Student: The target is the protein component of ribonuclease P: MAEAPHTLKFERLRKRPDFLLAAKAPALSRGAVFIQMRQRTDDDPTVRVGFTATKKIGGAVERNRAKRRLREAARLVLPLHARPSHDYVFIARGGTGTREWARLLDDVKTALISLAADLDRGGTKVSRRSNGALHDAAPSSQPDPTVSG

The starting minibinder is: MSELEKRLYNRLKGRNSQTQLNILRELSEYADLDEVPVIRNYLKEKIEYFKKEAKEYASDDEDDFGFYAHAEYQYEKYKEILKILEKREKKLKQ

Co-folded model of the target and the binder:
Amino acid sequence: MAEAPHTLKFERLRKRPDFLLAAKAPALSRGAVFIQMRQRTDDDPTVRVGFTATKKIGGAVERNRAKRRLREAARLVLPLHARPSHDYVFIARGGTGTREWARLLDDVKTALISLAADLDRGGTKVSRRSNGALHDAAPSSQPDPTVSG
Amino acid sequence: MSELEKRLYNRLKGRNSQTQLNILRELSEYADLDEVPVIRNYLKEKIEYFKKEAKEYASDDEDDFGFYAHAEYQYEKYKEILKILEKREKKLKQ
């Protein structure tokens, strides 16, 4: 029994509507990388991967270099961490083009692991709160009748 | 930085963008009066940040489209949450 039977198929995400959908998905940054991770609802196990850059990097030459570096880092790291039926968008940030290579690989890895872990850990804790979590005191505080104004 | 500001930051720190919106939505819906200004200030800072990012990157450069779309989405969501907080504030002041 080999653990390799789940070889994922990867495609490029290229279409504007798909980037719009990923823009609404959970996102996280680490170091020189910003990642969006969108779970699809189709039955296609293919992983789709998109790359963009921000203008904060510089001109077109600098942005293209940063995207090329991200594509190569993702090519090496994403197969180890990708989930089927997901779209991943990597956004190059300031420093992506000049970040030391081993550090850039670690940024990609850390961002992928952290985002997945945070999603799995999740959102159910927040949905039941009635008073918010900012106070140390018991949540029995109510508006003072003298506050009506 | 006030104690409530520190607590807000600590609740949001390290969480993904969607979870941060969910936390802020819940905090806004159930805020106490002394929490309202802290949450409002944070929301207004984020609204202004994403409004500026969306406008700055809404150029003809297709390479920026992904972050532009994210910024536009975040801007709209933070505005929605601010409305939730404002509705809560009115209720508390009745």
């Amino acid at each position: 029994m080999a653990e390799a039977p789940h070889t994922l198929k990867f495609e490029r995400l290229r279409k504007r509507p798909d980037f719009l959908l990923a823009a609404k998905a959970p996102a996280l940054s680490r170091g020189a990388v910003f990642i969006q991770m969108r779970q699809r609802t189709d039955d296609d196990p293919t992983v789709r991967v998109g790359f963009t850059a921000t203008k904060k990097i510089g001109g077109a030459v600098e942005r293209n270099r940063a995207k090329r570096r991200l594509r190569e880092a993702a090519r090496l790291v994403l197969p180890l961490h990708a989930r089927p039926s997901h779209d991943y968008v990597f956004i190059a940030r300031g420093g992506t083009g000049t970040r030391e290579w081993a550090r850039l690989l670690d940024d990609v890895k850390t961002a992928l692991i952290s985002l997945a872990a945070d999603l799995d850990r999740g959102g159910t804790k927040v949905s039941r709160r009635s008073n918010g979590a900012l106070h140390d005191a018991a949540p029995s505080s109510q508006p003072d009748p003298t506050v009506s104004g | 930085m006030s104690e409530l500001e520190k607590r807000l930051y600590n609740r949001l720190k390290g969480r993904n963008s969607q979870t941060q919106l969910n936390i802020l939505r819940e905090l806004s819906e159930y805020a106490d009066l002394d929490e309202v200004p802290v949450i409002r200030n944070y929301l207004k800072e984020k609204i202004e940040y994403f409004k500026k990012e969306a406008k700055e990157y809404a150029s003809d450069d297709e390479d920026d489209f992904g972050f532009y779309a994210h910024a536009e989405y975040q801007y709209e969501k933070y505005k929605e949450i601010l409305k939730i907080l404002e509705k809560r504030e009115k209720k508390l002041k009745q």

Tutor: All structures and binding outcomes here are computed, not measured, and may be mistaken.

Student: What happens with methionine in place of the binder's Phe65 and valine in place of Gly66?

Tutor: The design ranks about the same, so the start remains the incumbent, the best so far. In binder helix 4, Phe65 lies against the target's Arg16, Phe19 and Leu20, and methionine loses Phe19. Valine reaches target Phe19 and Thr52, where glycine only grazed the surface. Loss and gain may cancel.

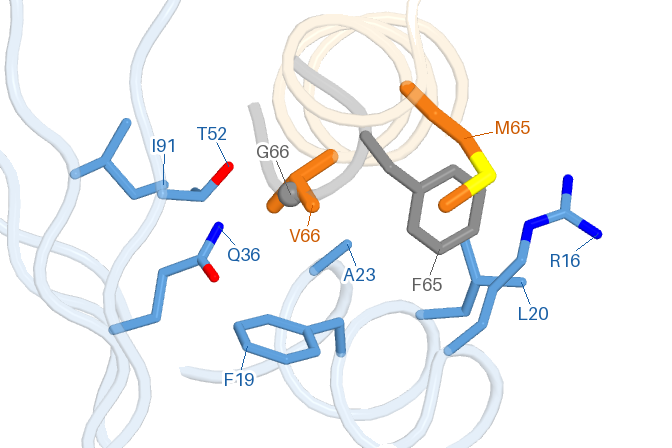
Methionine at 65 and valine at 66 near target Arg16, Phe19, Leu20 and Thr52, with old side chains gray, new ones orange and target residues blue. In every panel, a dashed line is a polar contact in that particular model; the text follows the consensus of the predictions, so the two can differ.

Student: And aspartate in place of Glu26, with valine in place of His70?

Tutor: That ranks worse and is dropped. Position 26, in helix 2, still meets target Val126. Valine at 70, in helix 4, keeps histidine's contact with target Phe34 and adds Ala23. Losing a ring beside Phe34 could matter, but the mutations aren't separated.

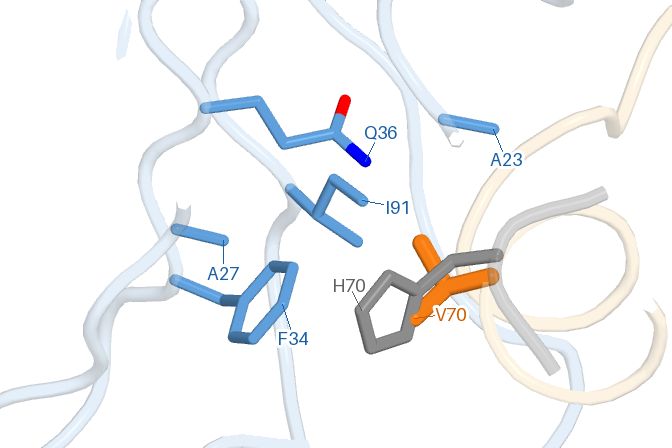
Valine at 70 near target Ala23, Ala27 and Phe34.

Student: What about valine in place of Gly66 and tyrosine in place of His70?

Tutor: Predicted affinity is higher, and both mutations enter the incumbent. Valine again meets target Phe19 and Thr52, while tyrosine keeps Phe34 and extends to Ala27. Together they plausibly cover this largely nonpolar surface better, though neither earns the credit alone.

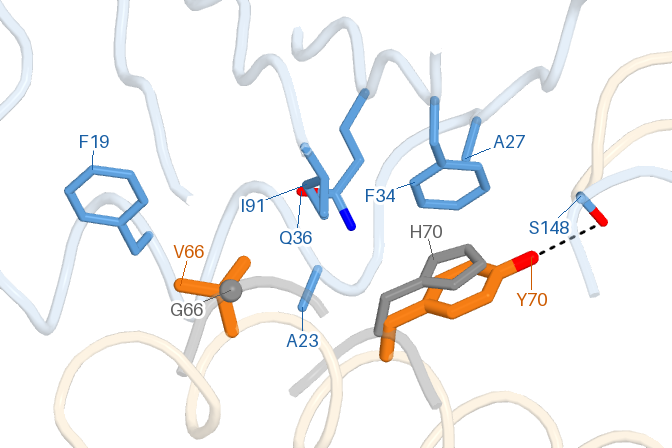
Valine at 66 and tyrosine at 70 near target Phe19, Ala27 and Phe34.

Student: How about lysine in place of Leu27 and glutamine in place of Glu35?

Tutor: The ranking hardly moves, and the incumbent stays. Leu27 in helix 2 touched target Leu134, and Glu35 in helix 3 touched Leu134 and His135. Neither replacement holds a lasting contact, and binder Arg7 loses its backbone hydrogen bonds there. These contacts with the target's tail may be worth little.

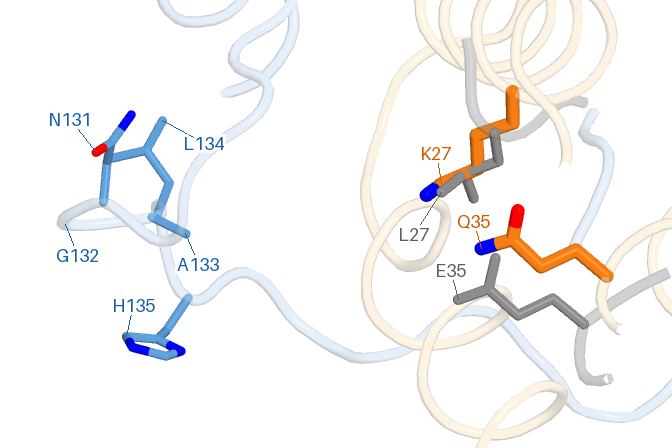
Lysine at 27 and glutamine at 35 near target Leu134 and His135.

Student: And tyrosine in place of Arg7, with histidine in place of Phe65?

Tutor: This pair underperforms in silico and is discarded. Arg7, in helix 1, hydrogen-bonded to the backbone of target Leu134 and His135, while tyrosine finds no stable partner. Histidine at 65 hydrogen-bonds to target Arg16 but gives up Phe19 and Leu20, and the binder repositions. Since Arg7's bonds vanished harmlessly in the previous trial, I suspect the lost hydrophobic contact at 65.

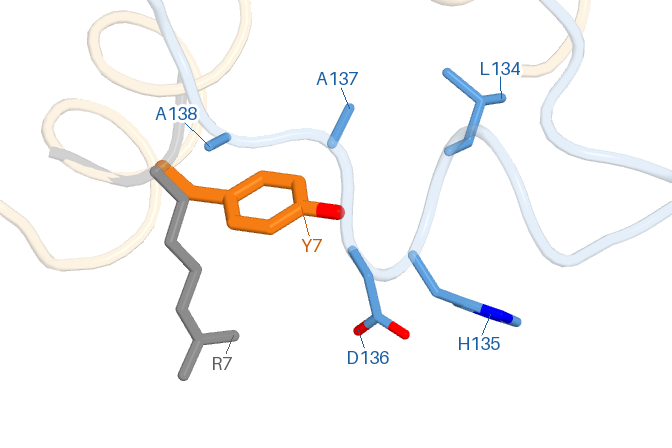
Tyrosine at 7 near target Leu134, His135 and Asp136.

Student: What does histidine in place of Tyr57 do?

Tutor: It ranks better and joins the incumbent. Tyr57, in helix 3, rested against target Thr54, Lys55 and Lys56, and histidine keeps Thr54 and Lys56. Elsewhere, binder Leu4 and Glu35 gain contacts with target His135. The smaller ring may fit this polar stretch more comfortably, but the contacts leave the reason open.

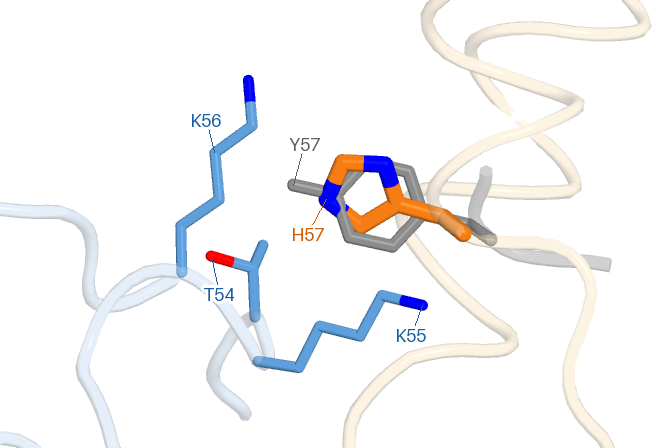
Histidine at 57 near target Thr54, Lys55 and Lys56.

Student: And leucine in place of Asp63?

Tutor: Predicted affinity is lower, so aspartate stays. From the loop before helix 4, Asp63 forms salt bridges with the target's Arg63 and Lys67, touches Ala53 and makes a backbone hydrogen bond to Thr52. Leucine merely leans on Arg63. This basic patch appears to need a negative partner.

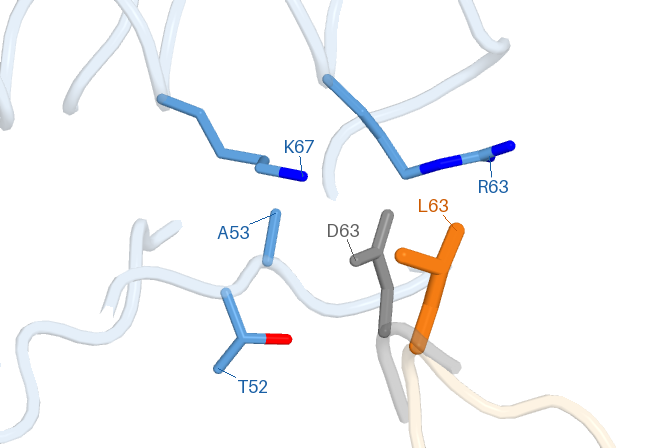
Leucine at 63 near target Thr52, Ala53, Arg63 and Lys67.

Student: What about valine in place of Leu12 and asparagine in place of Asp64?

Tutor: They rank level with the incumbent and aren't kept. Position 12, in helix 1, has no persistent target contact either way. In the loop, asparagine preserves Asp64's contact with target Lys55, including the hydrogen bond to its backbone. That bond needs no charge, which may explain the tolerance.

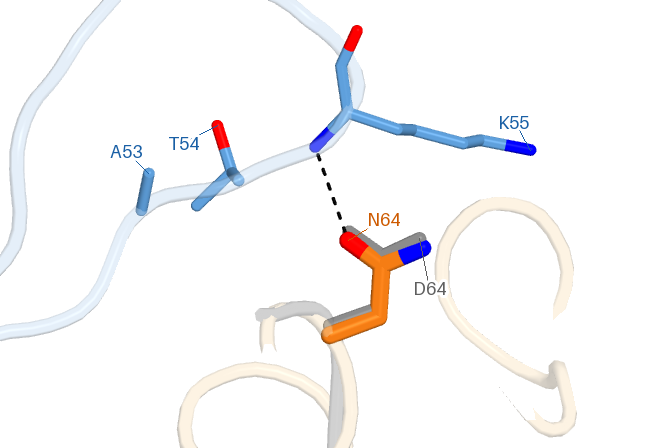
Asparagine at 64 near target Ala53, Thr54 and Lys55.

Student: How does tyrosine in place of Asn10 fare, with lysine in place of Asn16?

Tutor: The design ranks far worse and is rejected. Its placement on the target is too uncertain to read new contacts. Asn10, in helix 1, had no regular partner, whereas Asn16, in the following loop, touched target Pro26 and Leu28 and hydrogen-bonded to Asp118. A long lysine may not fit there, even beside an acid, but tyrosine could also contribute.

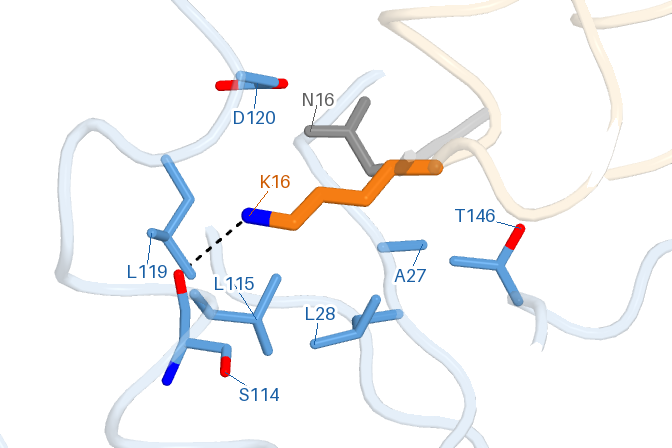
Lysine at 16 near target Ala27, Leu28 and Leu115.

Student: And threonine in place of Ala69?

Tutor: It underperforms in silico, so alanine remains. Ala69, in helix 4, only brushes target Leu20 and Ala23, while threonine presses against both. More contact need not help: the branched, polar side chain may crowd this nonpolar spot, and threonine generally suits helices less than alanine does.

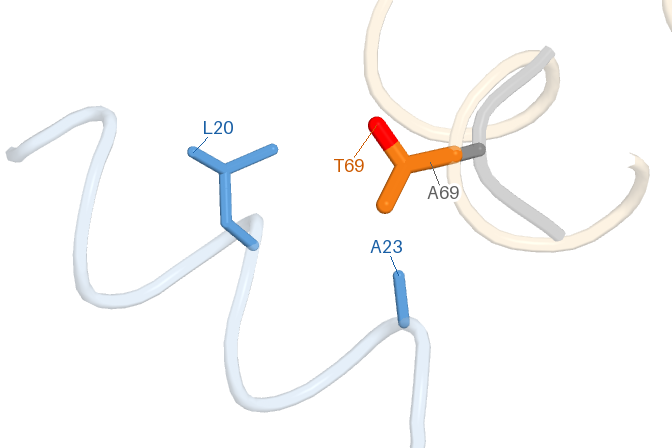
Threonine at 69 near target Leu20 and Ala23.

Student: What happens with leucine in place of Asn10?

Tutor: Predicted affinity is essentially unchanged, and so is the incumbent. Neither side chain engages the target consistently. That tolerance points tentatively to lysine at 16 in the earlier setback, although leucine is not tyrosine.

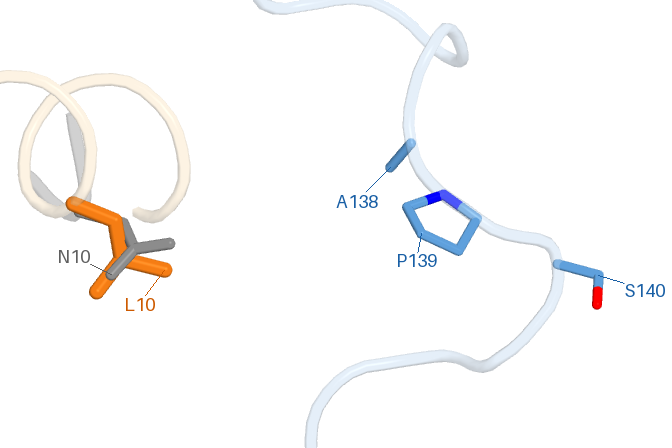
Leucine at 10 near target Ala138, Pro139 and Ser140.

Student: And serine in place of Asn16, with lysine in place of Ala31?

Tutor: This outperforms the incumbent in silico, and both mutations carry forward. Serine lets go of target Pro26 and Leu28 but keeps the hydrogen bonds to Asp118 and sits snugly against it. Loop position 31 stays clear of the target with either residue. A compact hydrogen-bonding residue at 16 is the likelier explanation, though an indirect effect of lysine is possible.

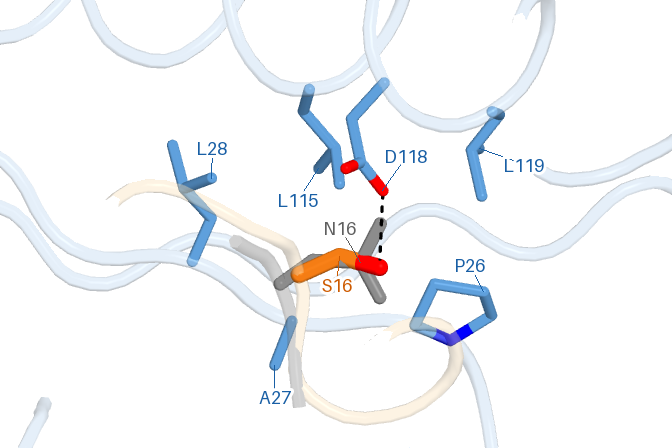
Serine at 16 near target Pro26, Leu28 and Asp118.

Student: What about tyrosine in place of His57?

Tutor: The reversal ranks worse, so histidine stays. Tyrosine regains target Lys55, but the binder settles differently. Its Asp61 loses Lys55, and its Asp63 loses close packing with target Arg63 while gaining hydrogen bonds to Thr52. The larger ring may disturb that acidic loop. Both comparisons at 57 favor histidine.

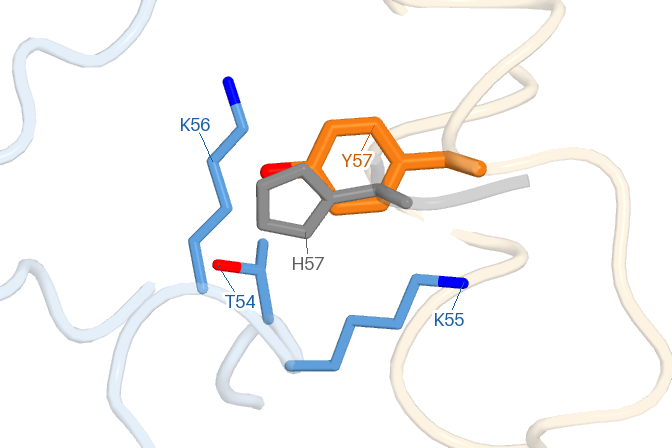
Tyrosine at 57 near target Thr54, Lys55 and Lys56.

Student: And leucine in place of Arg11?

Tutor: It ranks much the same and isn't adopted. Arg11, in helix 1, skims target Gly132 and Ala133, and leucine skims Ala137 in a shifted binding arrangement. Neither seems to contribute much.

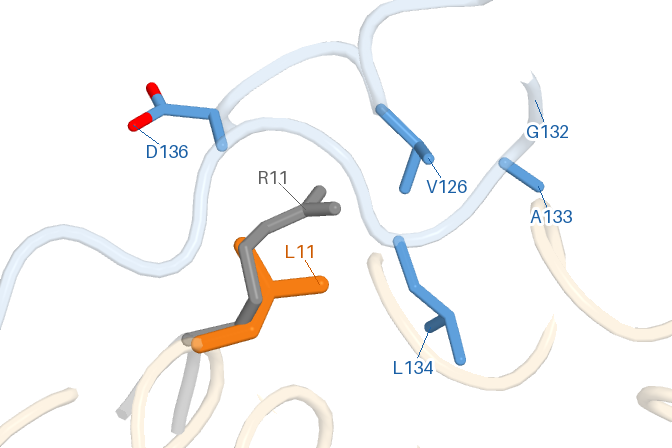
Leucine at 11 near target Gly132, Ala133 and Leu134.

Student: What about serine in place of Asn10 together with leucine in place of Arg11?

Tutor: Predicted affinity stays about level, and the incumbent stands. In the current incumbent, Asn10 touches target Ser140. Serine keeps that, adds Pro139 and hydrogen-bonds to the backbone of Ala138, while leucine now rests on Ala137 and the binder moves. Extra contact with this possibly flexible tail brings no evident benefit.

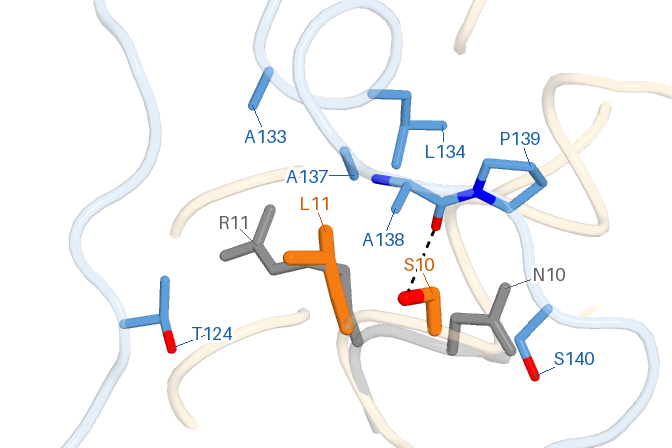
Serine at 10 and leucine at 11 near target Ala137, Ala138, Pro139 and Ser140.

Student: Which design is best overall?

Tutor: The one carrying Ser16, Lys31, His57, Val66 and Tyr70. It ranks far better than the start, and its interface is confidently predicted. Its sequence is: MSELEKRLYNRLKGRSSQTQLNILRELSEYKDLDEVPVIRNYLKEKIEYFKKEAKEHASDDEDDFVFYAYAEYQYEKYKEILKILEKREKKLKQ

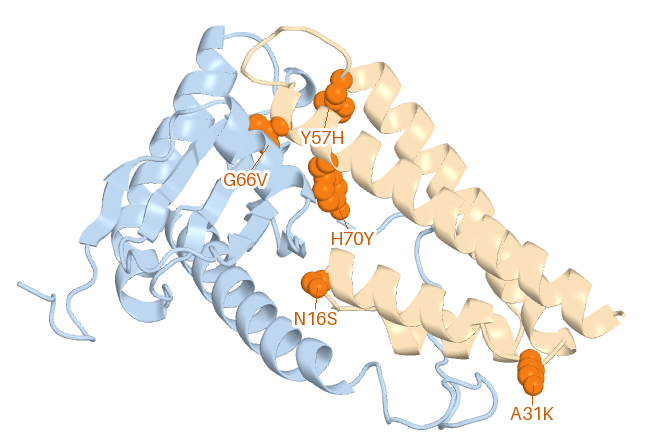
The whole final complex, with the target pale blue, the binder pale orange and side chains that differ from the start as orange spheres.

Student: So what does this target want from a binder?

Tutor: The predictions favor hydrophobic and aromatic side chains along binder helix 4: Phe65 against target Phe19 and Leu20, Val66 against Phe19 and Thr52, and Tyr70 against Ala27 and Phe34, with a small alanine at 69.

They also favor an acid at binder position 63, facing target Arg63 and Lys67, and histidine over tyrosine at 57, beside target Thr54 and Lys56. Binder position 64 seems to need only a hydrogen-bonding group for the backbone of target Lys55. Position 16 appears best with a small polar residue bonding to target Asp118.

Avoid leucine at binder position 63 and threonine at 69. Be wary of lysine at 16, histidine at 65 and valine at 70, though each appeared only alongside another mutation. Adding or removing contacts with the target's tail, from about Leu134 to Ser140, seems by itself to change predicted affinity little.